Designing a minibinder against Microcystis HigA

The target was the killer suppression protein HigA from Microcystis.

Target sequence: MDIVFKEKKFENECNSQRSLKKQYGEKMAKKIRQRLDDLKAVIVLEEMRSLPGRCHELLYNRAGQLSLDLVHPLRLIFEPANIPIPQKADGGIDWKKVTAVVIIGIDDTHD

Starting binder sequence: SEERRRILRELEELLQRPGVTLRSVVRKIREAGERFPEQAAFWADLEREVLRAFAGPGKDVRELIRVVERKLAQ

In silico complex, binder last:
């Protein structure tokens, strides 16, 4: 899918494996790279369901965001970046039509 | 300048086209900064403002258009 970063600092860190390792350590850097490579490789968000990382929608105060597992307890947080965001008839995200994402950052979601 | 205003009007038009994505908008802004390096700070500021404005449920394109229109007024 198409990937854009919300924060320039995180984009710069992700642009080289050396920078990613320096900032987050080797284990985290490998996970971050794996998740970003998977997101880039799939055609639509639906394909993430069959890949590692338990890709799922967040709820309540984070509704509209998605999570991929990193090194526990940390998550890679992202959102659909189609304009407008594809929705199912019931108002949920239509994963089969999401072709672009915006990377929000790393967070501990406690979900 | 005339080129900056032309590119801003093209961005406004792009935002209204079916199938637009945030990446296509950011790409056009970055290409403008590369083409006109003496304006690089202006285009970098616009990118940051567009990314910040792309927020909340539903991602209202009108907020993105408003960002571009503010730059046209400068």
């Amino acid at each position: 899918m198409d990937i854009v970063f919300k924060e320039k600092k995180f984009e710069n860190e992700c642009n080289s494996q050396r920078s990613l390792k320096k900032q987050y350590g080797e284990k985290m850097a490998k996970k971050i790279r794996q998740r970003l490579d998977d997101l880039k490789a799939v055609i639509v968000l639906e394909e993430m369901r069959s890949l590692p990382g338990r890709c799922h929608e967040l709820l309540y105060n984070r509704a509209g965001q998605l999570s991929l597992d990193l090194v526990h307890p940390l998550r890679l947080i992202f959102e659909p970046a189609n304009i407008p965001i594809p929705q199912k008839a019931d108002g949920g995200i239509d994963w089969k039509k999401v072709t672009a994402v915006v990377i929000i950052g790393i967070d501990d979601t406690h979900d | 300048s005339e080129e900056r205003r032309r590119i801003l009007r093209e961005l406004e038009e792009l935002l209204q086209r079916p199938g637009v994505t945030l990446r296509s908008v950011v790409r056009k802004i970055r290409e403008a900064g590369e083409r006109f390096p003496e304006q690089a700070a202006f285009w970098a500021d616009l990118e940051r403002e567009v990314l910040r404005a792309f927020a909340g449920p539903g991602k209202d394109v009108r907020e993105l258009i408003r960002v571009v229109e503010r730059k046209l007024a400068q």

The structures and effects described here were all predicted by computer and judged at the binding interface, rather than measured.

With V20M installed, the design was predicted to be a better binder, and it became the running best. In a binder loop, methionine did what valine had done, lying against the target's I83 and sharing a backbone hydrogen bond with it. Elsewhere, the binder's R23 gained a salt bridge to the target's D2, and its A55 met the target's K6, so the benefit may have come from a small shift in seating.

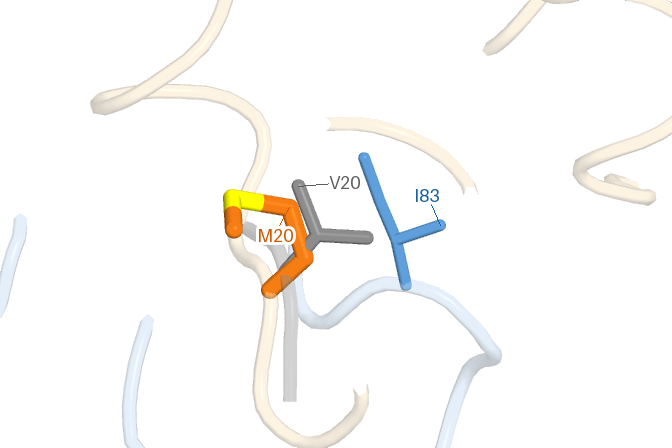
V20M beside the target's I83, with the old side chain in gray, the new one in orange and target residues in blue. In every panel, a dashed line is a polar contact in that particular model; a bond that most other predictions lack is treated as absent in the text.

The predicted consequence of A55Y was greatly weakened binding. Alanine, on the binder's third helix, had rested against the target's K6; with tyrosine, the model could no longer place the binder reliably. The large, rigid ring probably did not fit there.

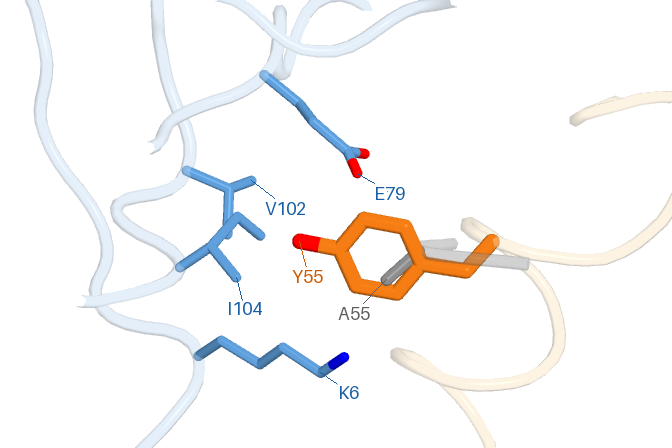
A55Y with the target's K6, E79, V102 and I104.

With T21Q, the computed affinity fell sharply. This loop threonine had hydrogen-bonded to the target's D2 and leaned on its A100, whereas the variant had no dependable bound structure. Glutamine can form hydrogen bonds too, but its polar group sits farther out, perhaps too far for this spot.

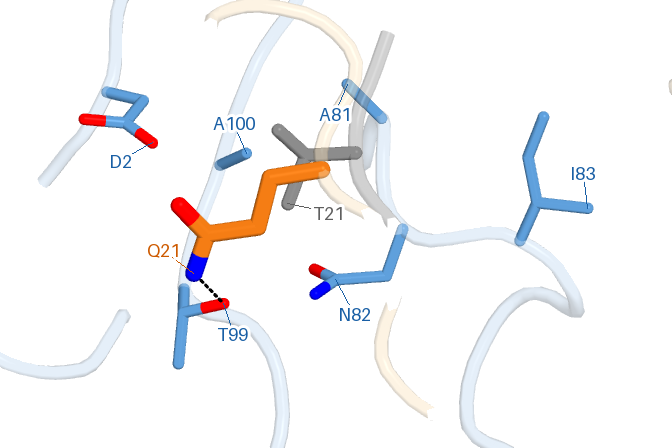
T21Q with the target's D2, A81, N82, I83, T99 and A100.

The F54L variant was expected to bind far more loosely than the running best. From the third helix, phenylalanine had covered the target's A81, I83 and I85, and with leucine no convincing complex emerged. That hydrophobic patch seemed to need the breadth of the ring.

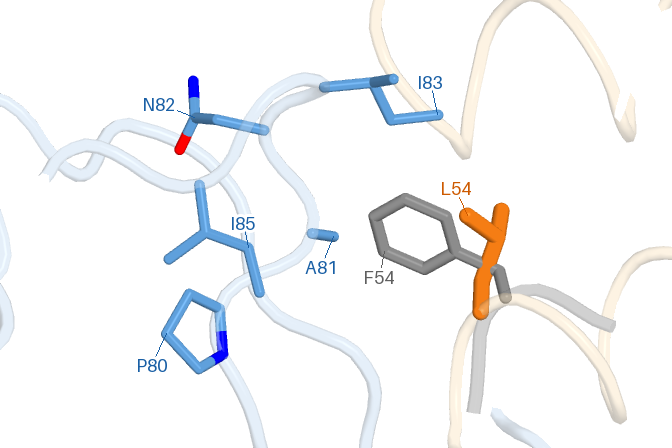
F54L with target residues P80 through I83, and I85.

As for T21L, modelled binding worsened greatly, leaving the binder's position uncertain. Leucine lacks the hydroxyl that threonine had offered the target's D2. Since polar and nonpolar replacements had both fared badly, the site beside the target's A100 probably favored threonine's compact shape together with its short-range hydrogen bonding.

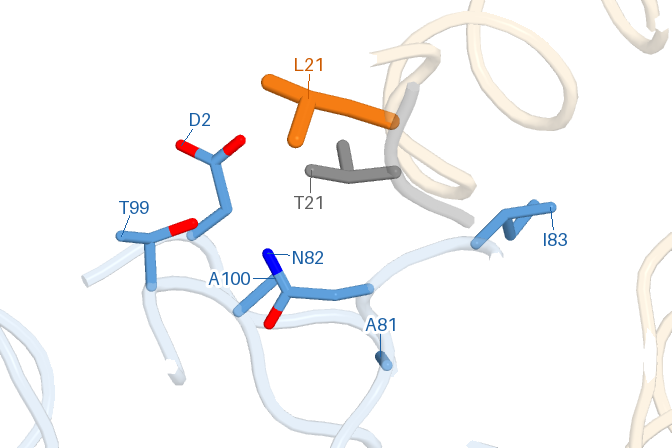
T21L laid onto the earlier design's pose, with the target's D2, A81, N82, I83, T99 and A100.

With L64G in place, the design was predicted to be a far inferior binder and had no trustworthy docking arrangement. Leucine, on the fourth helix, had only grazed the target's I83. Glycine removes packing and destabilizes helices, so the damage may have been to the binder's own fold.

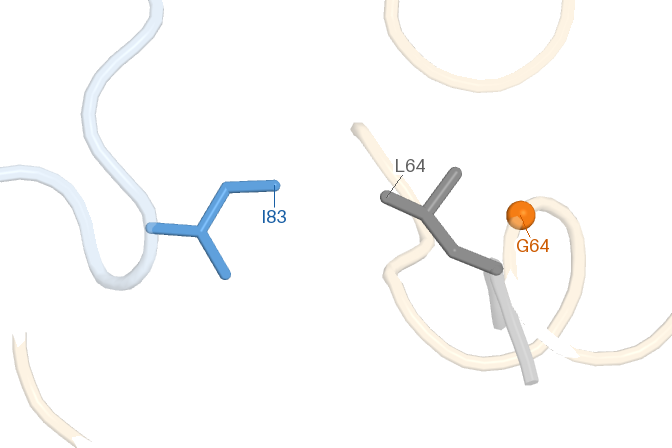
L64G near the target's I83.

The computed consequence of E47N was much weaker binding, again without a reliable complex. This third-helix glutamate had made no lasting contact with the target, so the contacts did not explain the loss. Asparagine's lower helix preference, or the missing charge, might have mattered.

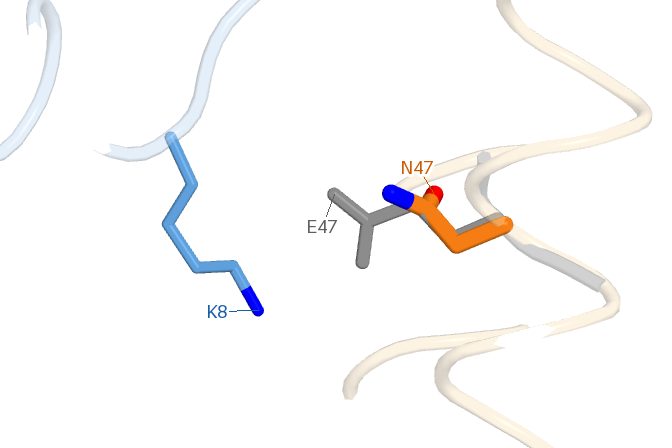
E47N laid onto the earlier design's pose, with the target's K8.

With A55L, predicted affinity rose greatly, and this variant became the running best. Alanine had reached only the target's K6; leucine kept that contact and extended to V102 and I104 on a target strand. It apparently filled a hydrophobic space that alanine left open and tyrosine could not fit.

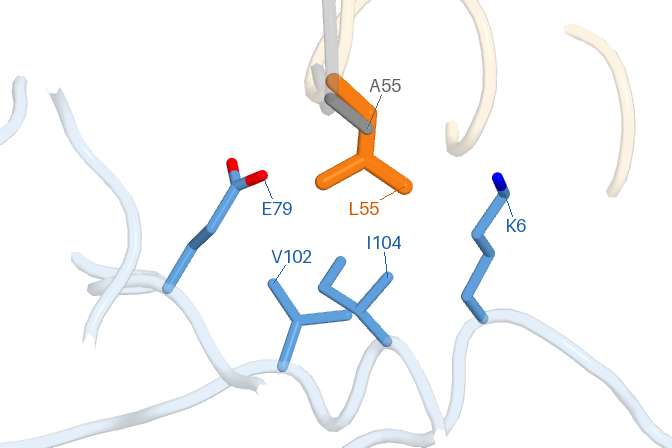
A55L with the target's K6, E79, V102 and I104.

The L15Y variant was expected to be a much looser binder than the running best. Both side chains, on the first helix, merely brushed the target's I83, so the contacts offered no explanation. The bulkier ring may have disturbed packing within the binder.

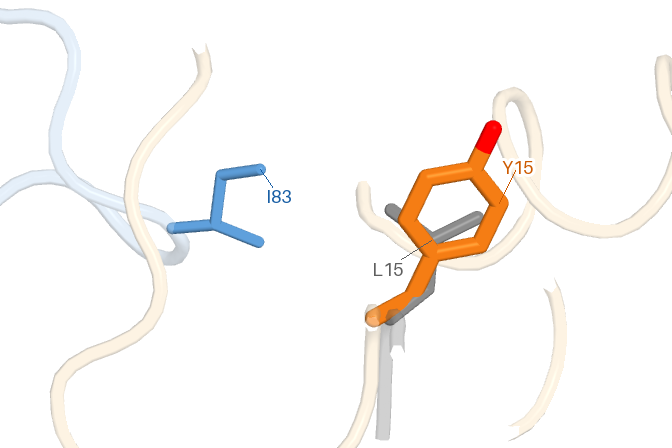
L15Y near the target's I83.

Turning to R23A, modelled binding improved, and the mutation was carried forward. Arginine, on the second helix, had lain against the target's D2 and V4 and formed a salt bridge with D2; alanine simply touched D2. An exposed salt bridge may not repay the cost of immobilizing a long side chain and stripping away its water, which could be why less was better here.

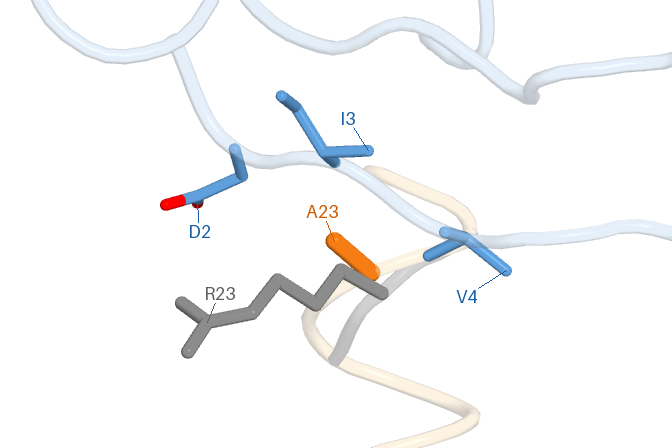
R23A with the target's D2, I3 and V4.

With the reversion L55A installed, the design was predicted to be an inferior binder, so leucine stayed. Alanine retained the target's K6 but lost V102 and I104. The binder's G56 gained a backbone hydrogen bond to the target's E79, and its K59 settled against that same glutamate, but these apparently could not replace the hydrophobic packing.

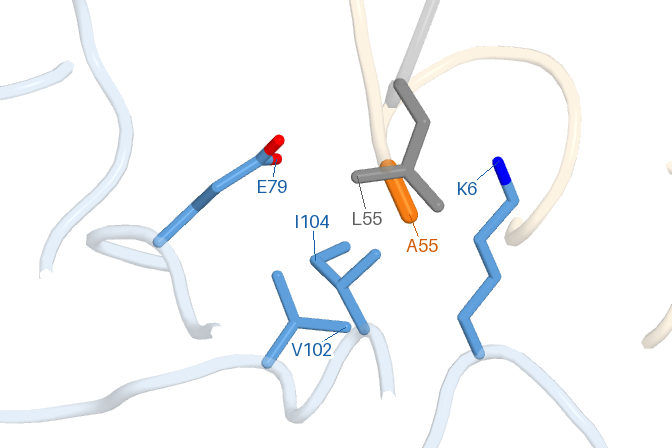
L55A with the target's K6, E79, V102 and I104.

The predicted consequence of L51I was strengthened binding, making this the running best. On the third helix, leucine had only skimmed the target's V4, F5 and K6, while isoleucine sat firmly against V4. The binder's R27 also gained a salt bridge to the target's D2. The two isomers are equal in size, so branching nearer the backbone probably gave a closer fit.

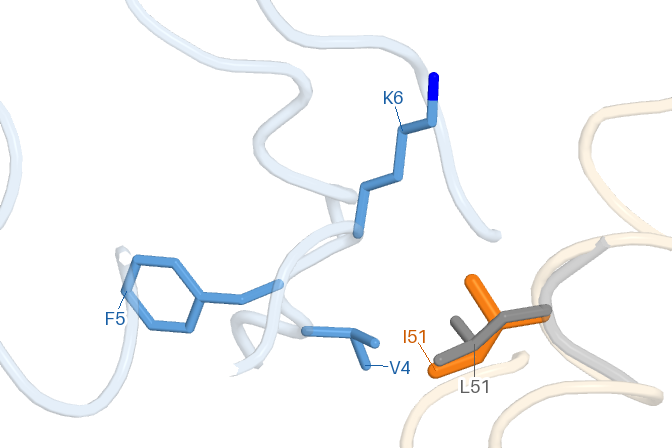
L51I with the target's V4, F5 and K6.

With E3D, the computed affinity stayed about where it was, and the running best was unchanged. Neither acidic side chain engaged the target from this position near the start of the first helix, consistent with shortening it having little effect.

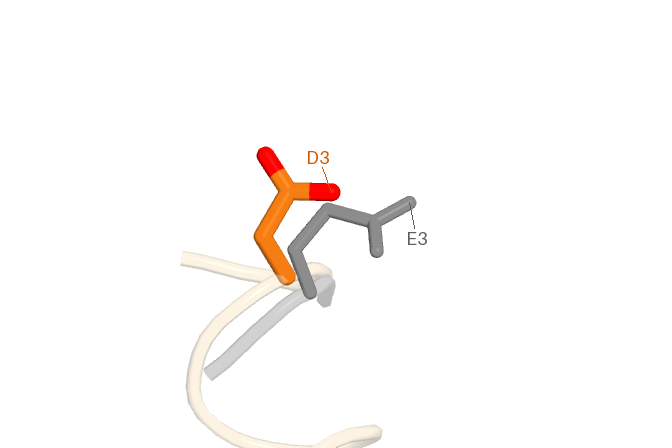
E3D, with no target residue close enough to be drawn.

The R27Q variant was expected to bind on a par with the running best and was not kept. Arginine, on the second helix, had formed the salt bridge to the target's D2, whereas glutamine found no stable partner on the target. That bridge therefore seemed to add little, and was unlikely to explain the gain from L51I.

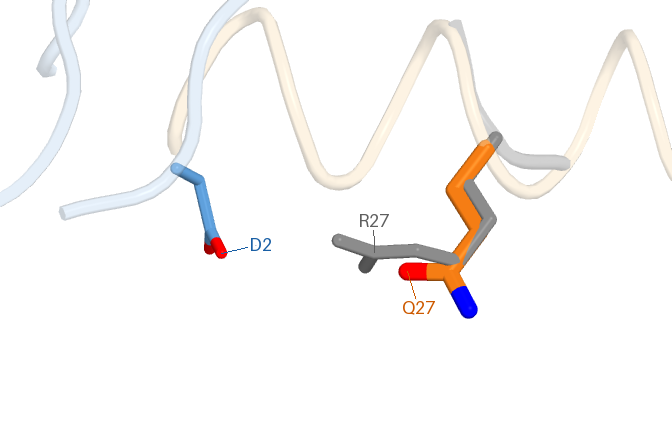
R27Q with the target's D2.

In the case of V61A, modelled binding held, and valine was retained. Shortening this fourth-helix side chain reduced its packing against the target's I83 to a glancing touch, while the binder's V26 picked up contact with the target's V4. Either the two changes offset each other or the original contact was modest.

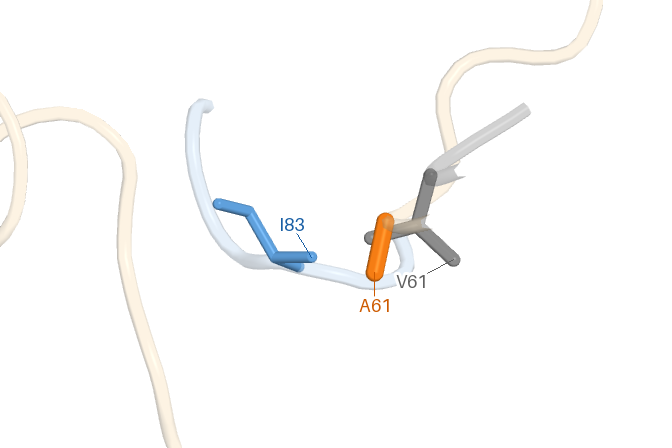
V61A with the target's I83.

With E2R installed, the design was predicted to be an equivalent binder, so the mutation was set aside. Neither glutamate nor arginine made steady contact with the target from this end of the first helix, which probably explains why even a charge reversal was tolerated.

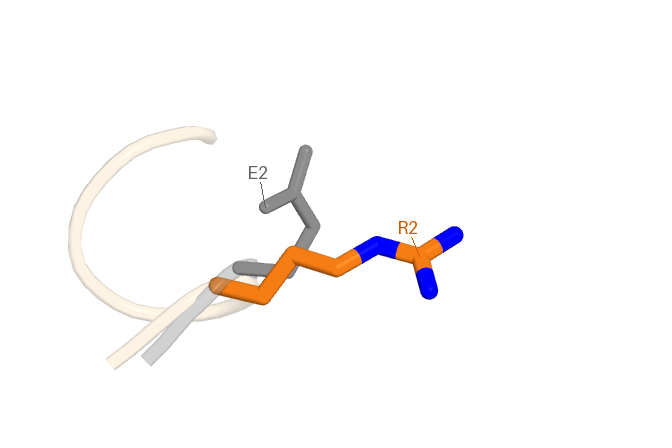
E2R, with no target residue close enough to be drawn.

The computed consequence of M20I was preserved binding, and methionine stayed. By this stage, methionine's only contact was the backbone hydrogen bond to the target's I83. Isoleucine kept that bond and added packing against I83 without a clear benefit. Either of these hydrophobic residues, both larger than the original valine, seemed adequate.

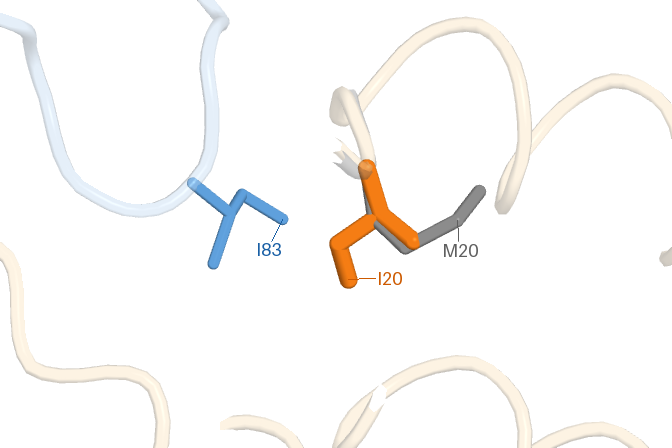
M20I with the target's I83.

With R27N, predicted affinity remained much the same, and arginine was retained. Asparagine, like glutamine, gave up the salt bridge to the target's D2 and made no lasting contact in its place. Agreement between these neutral replacements strengthened the inference that the charge pair was dispensable.

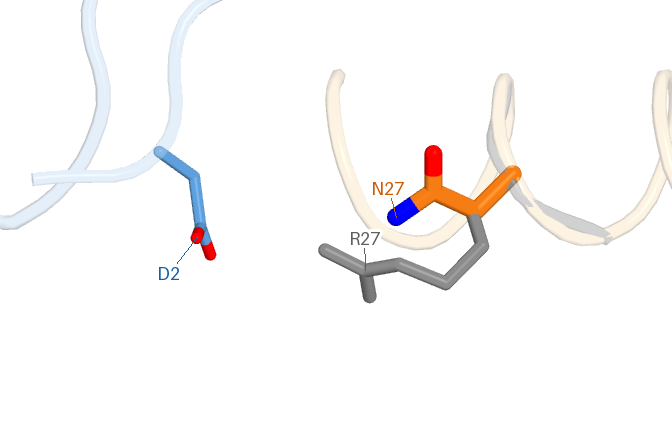
R27N with the target's D2.

The best design overall carried V20M, R23A, L51I and A55L. It was predicted to bind far better than the starting design, and its interface was modelled with confidence.

Final binder sequence: SEERRRILRELEELLQRPGMTLASVVRKIREAGERFPEQAAFWADLEREVIRAFLGPGKDVRELIRVVERKLAQ

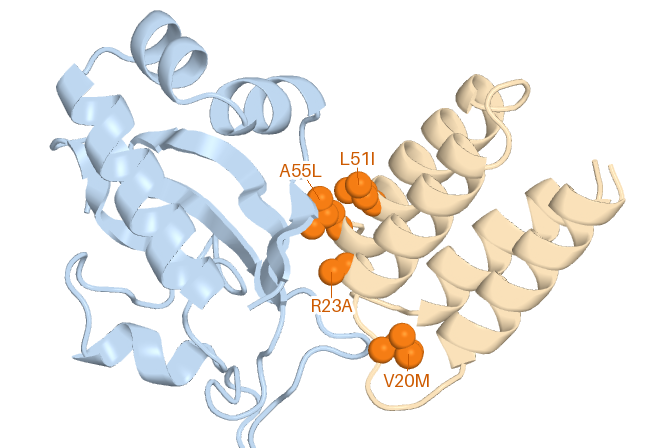
The whole final complex, with the target in pale blue, the binder in pale orange and the side chains that differ from the start as orange spheres.

What the predictions favored against this target was, above all, well-fitted hydrophobic packing. The binder's third helix needed a broad aromatic ring at 54 over the target's A81, I83 and I85, a leucine at 55 reaching the target's K6, V102 and I104, and preferably an isoleucine at 51 against the target's V4. Size and shape both mattered: leucine seemed too small at 54, while at 55 alanine seemed too small and tyrosine too bulky.

The binder's residues 20 to 22 formed another anchor, with backbone hydrogen bonds from 20 to the target's I83 and from 22 to its A81. Methionine or isoleucine suited 20, and 21 favored a compact threonine over glutamine or leucine, although in the final model it packed against the target's N82 and A100 without the hydrogen bond to D2. The binder's L22 lay against the target's V4, A81 and V102, but was never varied.

The predictions gave little reason to chase salt bridges to the target's D2, since alanine was preferred at binder position 23 and neutral residues served equally at 27. The bridges from the binder's R30 to the target's E11, and from its K59 to the target's E79, went untested. Binder positions 2, 3 and 61 tolerated the changes tried. Sparse contact was no guarantee of freedom, however: the predictions favored keeping the binder's L15, E47 and L64, and avoiding tyrosine, asparagine and glycine at those respective positions, possibly because the original residues supported the fold that presented the interface.